# Paired mutations in a nanobody modelled against a Microbacterium DUF222 protein

The starting design was a 125-residue nanobody (VHH), modelled against a sequence from a DUF222 domain-containing protein of an unclassified Microbacterium. All structures and binding changes were computed, not measured in the laboratory.

Target sequence: MSTRPAAPRRRDTRSRGAVLRELERIRARIAALQAEELGLLARADAIAAEQTARVPSSAGREREMPLREMAAEVGTVLRRSDRVIQDRLHDATVLVTGFPATVAALRSGAIDTSHVR

Starting nanobody: QVQLVETGGGLVQAGGSLRLSCAASGRTIRTIPMAWFRQAPGTEREFVALILRSGNTIYADSVKGRFVISRDNDKNMAYLQMNSLKSEDTAIYYCGAIVNYGNLLGGSADSANYWGQGTQVTVSS

Computed backbone of the complex, before any changes:
């Protein structure tokens, strides 16, 4: 059997079509990971809230420390400022508790974060 | 306590556009999620759009791609740009502020703690 150059006839069609299919697949996986990240951020927010509940209500600034500490630690992991992380923790809690259908759609890859924006 | 006043409603032909404004007073909205809801006669108040503290947004499926929620924290304003309007968009539009940090309230109309008086949008065919 002679060698067949598969590259010309398959390369152009397979390369274009394969790229498009892979882009679609990758976008769905990114959306699913972003839904997982929202769940983790909401959990981090809940942990900080539990720690705040143990601080006396009269303590003032000390009541802010659990959230600030959590945001700093998450910010080190995510390479984002403490302020950005505090906003994201709050947003994640709102999304997970108030908009579970949207989060489920993101987790399944039916939508992406541009739909959340 | 927050007071909200909607403006910008009116009569518009199908396919047209309107921009609703929501002026907040009493406190800054910088850290407050802001939402738009609407209610047609004989129906329940329905969610339209939400803008989060980060600037991230959520839209009802019926308005995605046509409506844009935004805010200007310096002016203490929220906005709803409505494009490609349909007769089904006819309703009273309410601006809402989600001030109580209630993780259990969900995305229903009960999530907003303060409401404006509403502004009428009527889309003629």
């Amino acid at each position: 059997m002679s060698t067949r150059p598969a590259a010309p006839r398959r390369r152009d069609t397979r390369s274009r079509g394969a790229v498009l299919r892979e882009l679609e697949r990758i976008r769905a996986r990114i959306a699913a990971l972003q839904a997982e990240e929202l769940g983790l951020l909401a959990r981090a927010d809940a942990i900080a809230a539990e720690q705040t509940a143990r601080v006396p209500s009269s303590a003032g600034r000390e009541r802010e420390m659990p959230l600030r500490e959590m945001a700093a630690e998450v910010g080190t992991v995510l390479r984002r400022s403490d302020r950005v992380i505090q906003d994201r923790l709050h947003d994640a809690t709102v999304l997970v508790t108030g908009f579970p259908a949207t989060v489920a759609a993101l987790r399944s890859g039916a939508i992406d974060t541009s739909h959340v924006r | 306590q927050v007071q909200l006043v909607e403006t910008g409603g009116g009569l518009v032909q199908a396919g047209g556009s309107l921009r609703l404004s929501c002026a907040a007073s009493g406190r800054t909205i910088r850290t407050i999620p802001m939402a738009w809801f609407r209610q047609a006669p004989g129906t329940e108040r329905e969610f339209v759009a939400l803008i989060l503290r980060s600037g991230n947004t959520i839209y009802a499926d019926s308005v995605k791609g046509r409506f844009v929620i935004s805010r200007d924290n310096d002016k203490n304003m929220a906005y709803l740009q409505m494009n490609s309007l349909k007769s089904e968009d006819t309703a009273i539009y309410y601006c809402g502020a989600i001030v109580n940090y209630g993780n259990l309230l969900g995305g229903s109309a009960d999530s907003a703690n303060y409401w404006g008086q509403g502004t009428q949008v009527t889309v003629s065919s």

The nanobody sat on a mostly helical surface (numbering is sequential along each chain). Its Phe47, Leu50, Leu52 and Ile58 covered a hydrophobic patch formed by target Val94, Leu95 and Phe99. In CDR2, binder Arg53 formed a salt bridge with target Asp87, and binder Ser54 hydrogen-bonded to target Asp91. Binder Pro33, Arg53 and Tyr101 lay against target His90, with Tyr101 also hydrogen-bonding to target Asp45.

Each trial mutated the template, meaning the best design up to that point. Mutations came in pairs, so individual contributions could only be inferred.

## 1. Positions 58 and 103

Asparagine in place of Ile58, with glutamate in place of Asn103, was a large predicted setback. No reliable pose emerged. Binder Ile58 had rested on target Leu95 and Phe99, whereas Asn103 in CDR3 had no stable contact. A polar amide on that hydrophobic patch was the likelier cause.

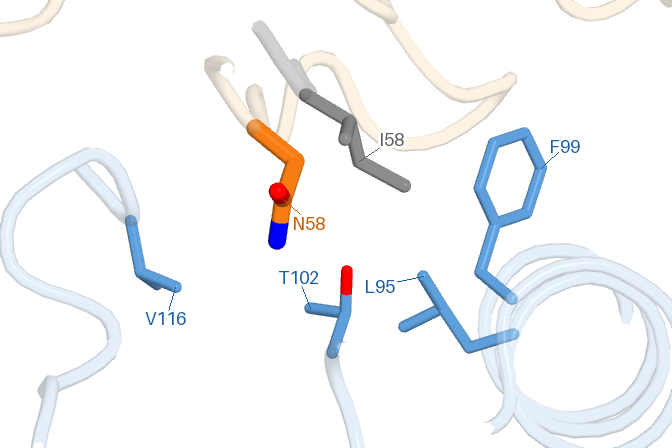
Asparagine in place of Ile58 near target Leu95 and Phe99, with the old side chain gray, the new one orange and target residues blue. The close-ups each come from a single predicted structure, whose polar contacts are dashed; only those that persist from model to model count as bonds in the text.

## 2. Positions 33 and 107

The form with tryptophan in place of Pro33 and phenylalanine in place of Gly107 was predicted to grip far less tightly. Its placement was uncertain. Binder Pro33 in CDR1 had touched target His90, and binder Gly107 in CDR3 had shared a backbone hydrogen bond with target Gly98. Either large ring could have crowded these close approaches.

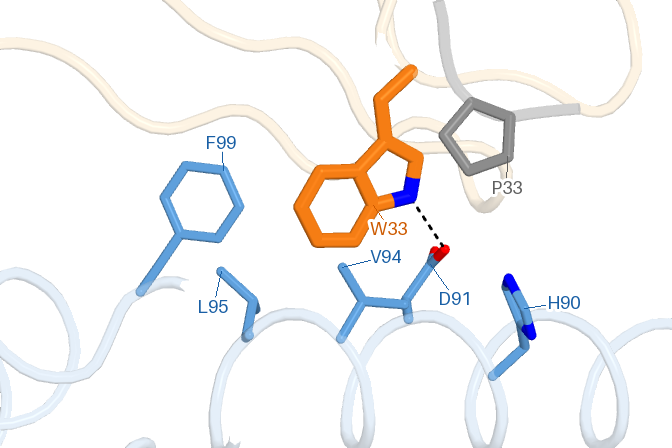
Tryptophan in place of Pro33, with target His90, Asp91 and Val94.

## 3. Positions 52 and 56

For isoleucine in place of Leu52 and lysine in place of Asn56, computed binding worsened sharply, without a dependable pose. Binder Leu52 had contacted target Asp91, Val94 and Leu95, and branching nearer the backbone may have spoiled that fit. Binder Asn56 had grazed target Arg117, which a lysine could repel.

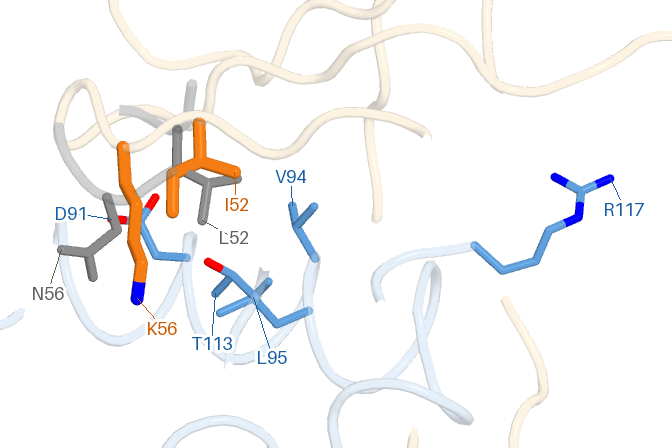
Isoleucine in place of Leu52 and lysine in place of Asn56, with target Val94, Leu95 and Arg117.

## 4. Positions 33 and 53

Versus the template, leucine in place of Pro33 with lysine in place of Arg53 was predicted to bind worse. The complex could not be modelled with confidence. Lysine kept the positive charge but lacked the flat guanidinium group that may have suited target Asp87 and His90. Leucine also removed proline's backbone constraint beside that histidine.

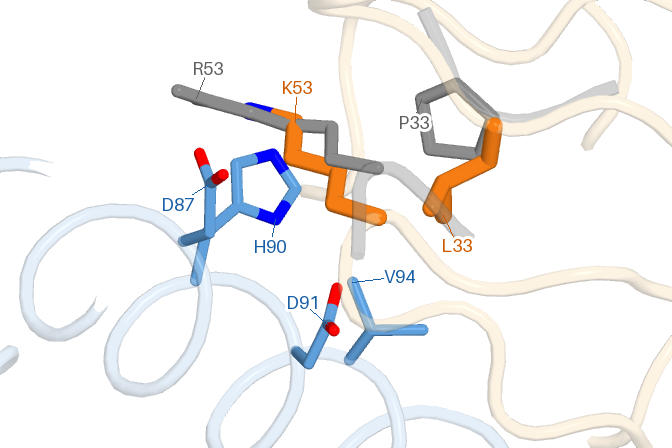
Lysine in place of Arg53 and leucine in place of Pro33, with target Asp87 and His90.

## 5. Positions 56 and 108

Given glutamine in place of Asn56 and leucine in place of Ser108, predicted affinity increased. Binder Gln56 lay against target Val116, where asparagine had only brushed neighboring Arg117. The extra methylene plausibly added reach without adding charge. Neither serine nor leucine at binder position 108 made a persistent contact. Both mutations entered the template.

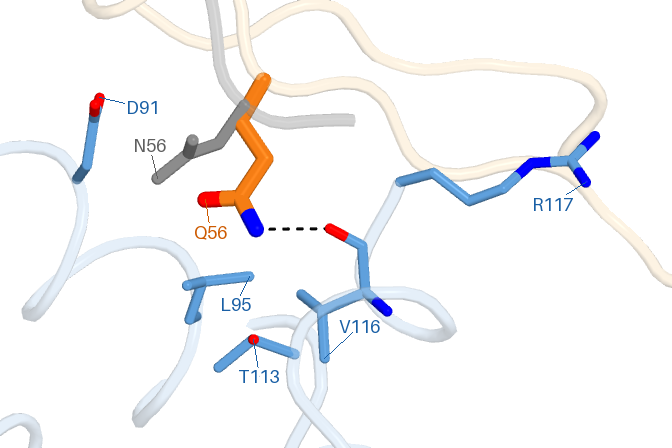
Glutamine in place of Asn56, with target Val116 and Arg117.

## 6. Positions 54 and 58

With lysine in place of Ser54 and glutamate in place of Ile58, modelled binding weakened greatly. No trustworthy pose remained. Lysine removed the small hydroxyl that bonded to target Asp91, while glutamate put a charge where isoleucine had covered target Leu95, Phe99 and Val116. Burying a carboxylate there would probably be costly.

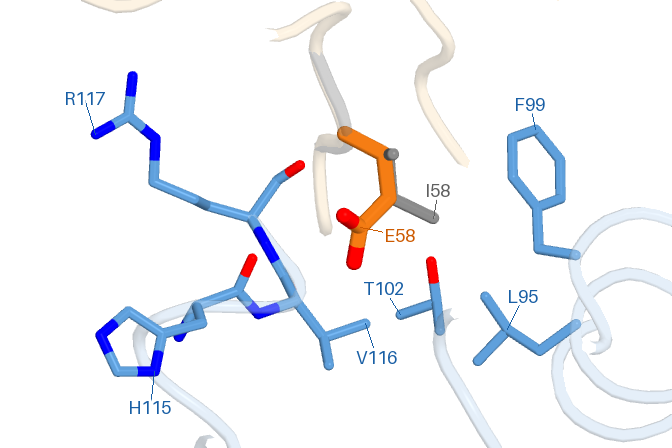
Glutamate in place of Ile58, laid onto the template's pose, with target Leu95, Phe99 and Val116.

## 7. Positions 100 and 101

Arginine in place of both Asn100 and Tyr101 was a predicted improvement. The pose shifted, and binder Arg100, unlike the asparagine, formed a salt bridge with target Asp45 and leaned on target His90. Binder Arg101 held no lasting contact, giving up the tyrosine's interactions with target His90, Thr93, Val94 and Thr97.

Elsewhere, binder Arg53 gained a hydrogen bond to target His90 and packing against Asp91, and binder Leu108 reached target Phe99. These gains and the new charge pair apparently outweighed the lost tyrosine. Both arginines were carried forward.

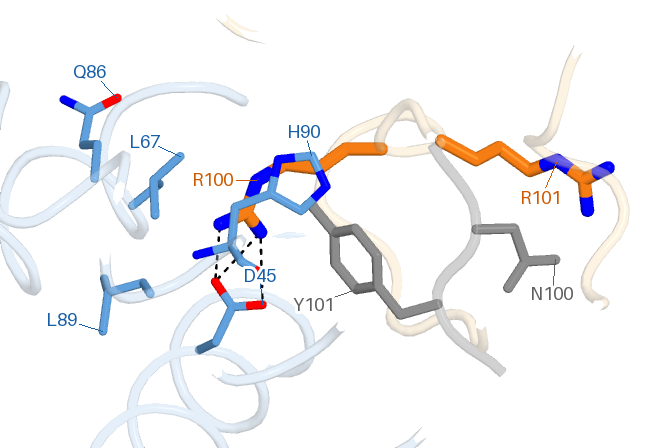
Arginine in place of Asn100 and Tyr101, the old binder laid onto the new pose, with target Asp45 and His90.

## 8. Positions 30 and 108

The form with serine in place of Arg30 and of Leu108 had a much weaker predicted grip. Binder Arg30, although near the like-charged target Arg83, had formed a salt bridge with target Asp87. Binder Leu108 had rested on target Gly98 and Phe99. Neither short serine maintained contact, the pose moved, and binder Arg53 lost its hydrogen bond to target His90.

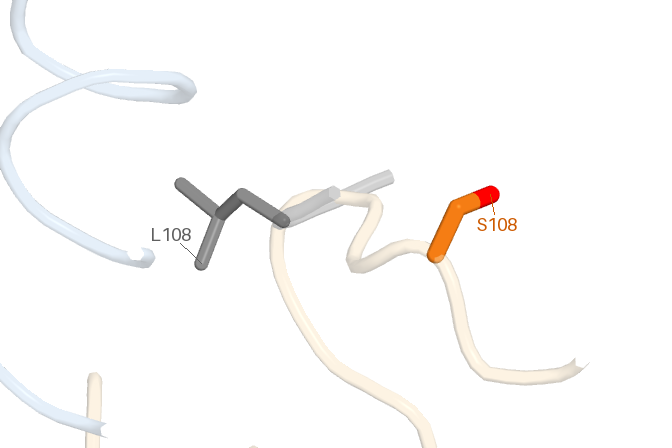
Serine in place of Leu108, the old binder laid onto the new pose, with no target residue close enough to draw.

## 9. Positions 100 and 112

For asparagine in place of Arg100 and proline in place of Ala112, computed binding worsened. Binder Asn100 lost the contacts with target Asp45 and His90, but in a shifted pose binder Arg101 took them over, salt bridge included. This substitution may have cushioned the loss. Binder position 112 had no stable contact either way, though proline could have altered the CDR3 conformation.

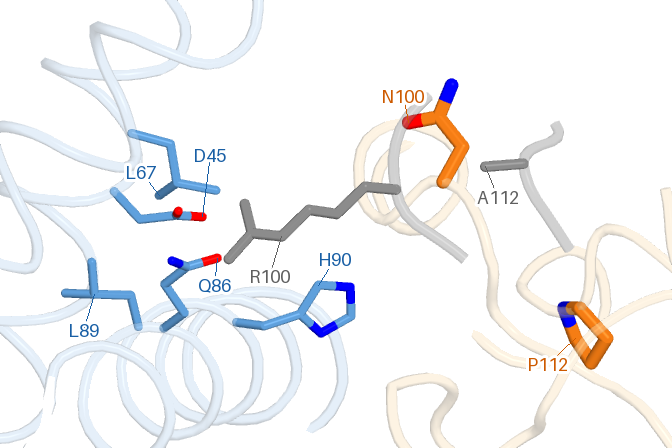
Asparagine in place of Arg100 and proline in place of Ala112, with target Asp45 and His90.

## 10. Positions 33 and 59

Against the template, asparagine in place of Pro33 with glutamate in place of Tyr59 was predicted to bind far worse. The pose was unresolved. Binder Tyr59 had only skimmed target Val116 and Arg117. Losing the rigid, nonpolar proline against target His90 seemed the more direct explanation, though tyrosine may also have supported the nanobody's fold.

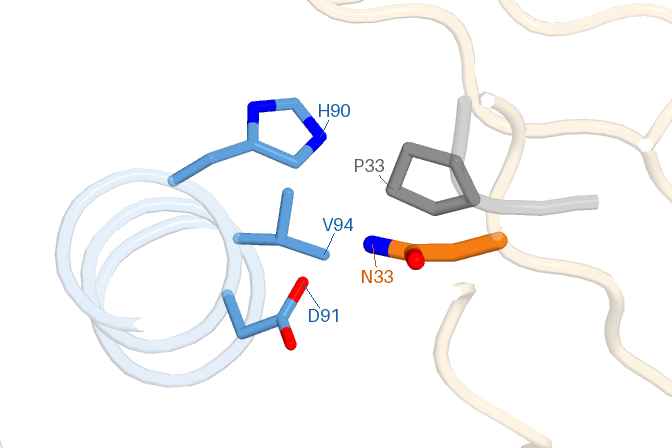
Asparagine in place of Pro33, with target His90, Asp91 and Val94.

## 11. Positions 28 and 58

Given proline in place of Thr28 and leucine in place of Ile58, expected affinity rose. Binder position 28 had no steady contact before or after, and Leu58 only brushed target Leu95, Thr102 and Val116, less packing than isoleucine had provided. These contacts did not explain the gain.

However, binder Pro33 now also met target Val94, and binder Ile98 gained a backbone hydrogen bond to target His90. A stiffer CDR1 or slight reseating may have contributed. This variant became the template.

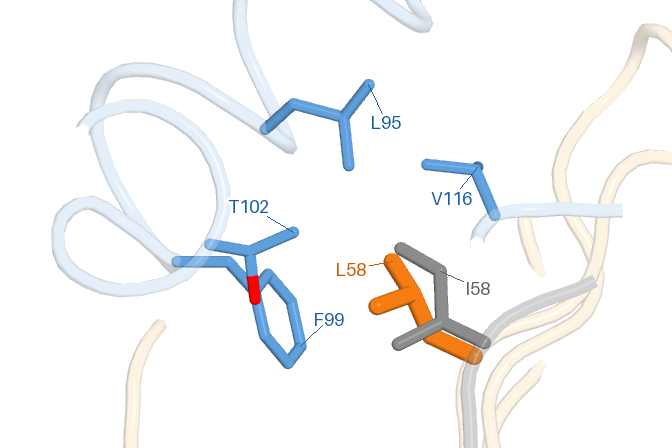
Leucine in place of Ile58, with target Leu95, Phe99, Thr102 and Val116.

## 12. Positions 52 and 105

With isoleucine in place of Leu52 and glutamate in place of Leu105, predicted binding fell steeply. Binder Ile52 retained target Asp91 but lost Val94 and Leu95, while binder position 105 had no regular contact in either form. The salt bridge from binder Arg30 to target Asp87 also disappeared, as did a backbone hydrogen bond from binder Thr57 to target Val116. Together with trial 3, this suggested that leucine's shape mattered at position 52.

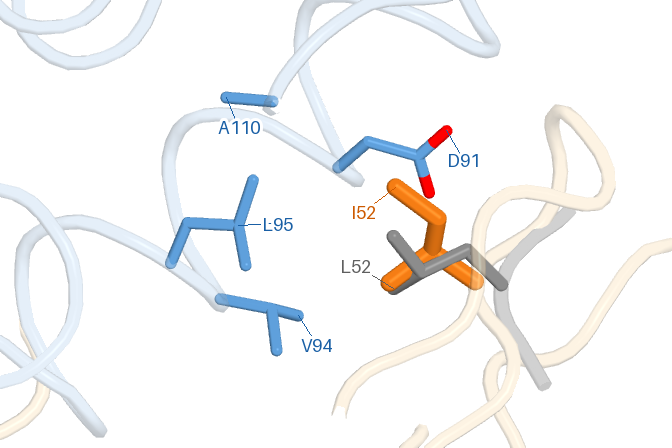
Isoleucine in place of Leu52, with target Asp91, Val94 and Leu95.

## 13. Positions 33 and 52

Valine in place of Pro33, with lysine in place of Leu52, was a major computed setback. No credible pose was found. Binder Pro33 had contacted target His90 and Val94, and binder Leu52 target Asp91, Val94 and Leu95. Lysine might have paired with the aspartate, but its charge was probably ill-suited to the adjoining hydrophobic residues.

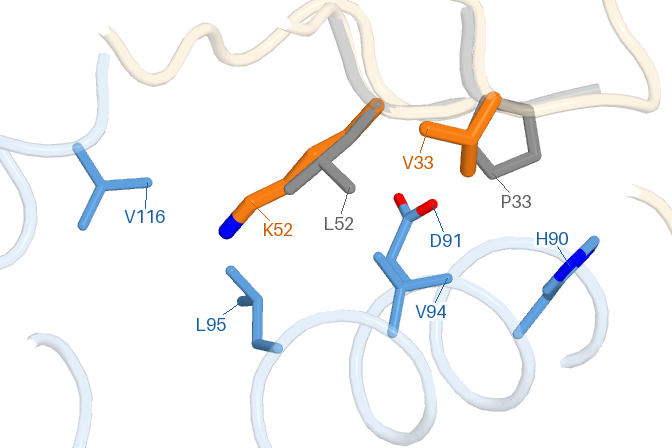
Lysine in place of Leu52 and valine in place of Pro33, laid onto the template's pose, with target His90, Asp91, Val94 and Leu95.

## 14. Positions 100 and 108

The form with leucine in place of Arg100 and asparagine in place of Leu108 was predicted to hold far less tightly. Binder Leu100 met target Val94 instead of Asp45 and His90, forfeiting the salt bridge. Binder Asn108 lost leucine's light contacts with target Val94, Thr97 and Gly98. As the pose shifted, binder Pro33 and Arg53 also shed contacts, suggesting that nonpolar packing at position 100 did not replace the charge pair.

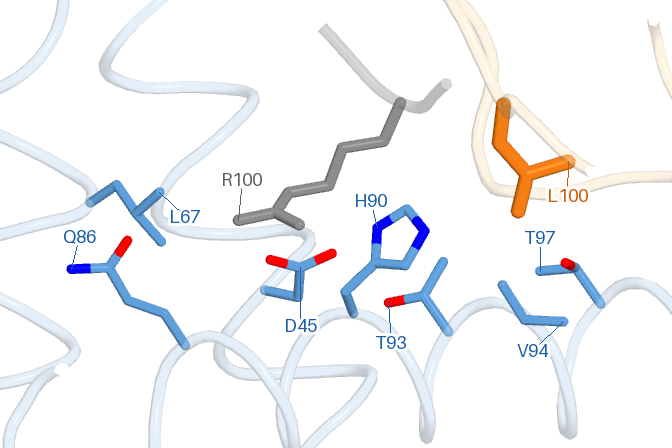
Leucine in place of Arg100, with target Asp45, His90 and Val94.

## 15. Positions 54 and 58

For isoleucine in place of Ser54 and phenylalanine in place of Leu58, modelled binding declined. Binder Ile54 touched target Asp87 and kept the backbone hydrogen bond to Asp91, but lost the side-chain one. Binder Phe58 packed against target Leu95 and Phe99, and binder Leu104 reached target Ala42. However, binder Gln56 and Thr57 lost their contacts with target Val116. The added packing apparently did not repay these losses.

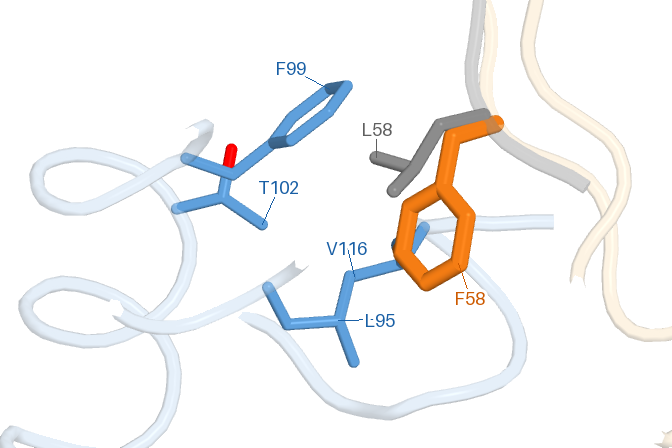
Phenylalanine in place of Leu58, with target Leu95, Phe99 and Val116.

## The best design

The template from trial 11 was the best overall, with a confidently modelled interface and far better predicted binding than the start. It carried Pro28, Gln56, Leu58, Arg100, Arg101 and Leu108.

Final nanobody: QVQLVETGGGLVQAGGSLRLSCAASGRPIRTIPMAWFRQAPGTEREFVALILRSGQTLYADSVKGRFVISRDNDKNMAYLQMNSLKSEDTAIYYCGAIVRRGNLLGGLADSANYWGQGTQVTVSS

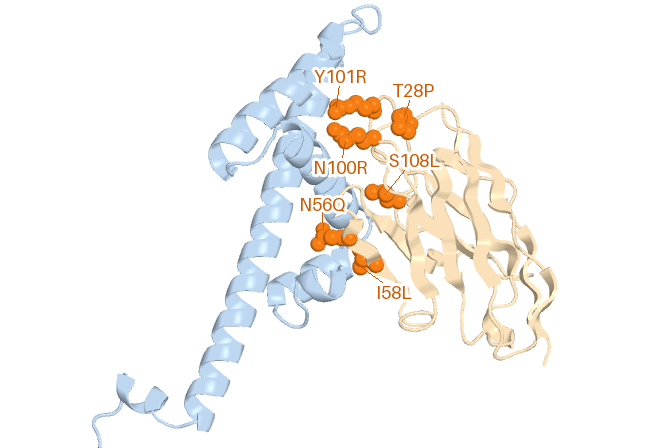
The final complex, target pale blue and binder pale orange, with side chains that differ from the start as orange spheres.

## What the target wants from a binder

The predictions favored arginines at binder positions 30 and 53 facing target Asp87, and at 100 facing target Asp45, with a small hydroxyl at 54 for target Asp91. They favored compact Pro33 against target His90 and Val94, and neutral Gln56 with the Thr57 backbone along target Val116 and Arg117.

Over target Val94, Leu95 and Phe99, the favored binder surface was hydrophobic: Phe47 and Leu50 (neither varied), Leu52, and leucine at the more peripheral positions 58 and 108.

Although no mutation was tested alone, the predictions argued against polar or charged residues over that patch, isoleucine at 52, replacing Pro33 or Ser54, and giving up the arginine salt bridges.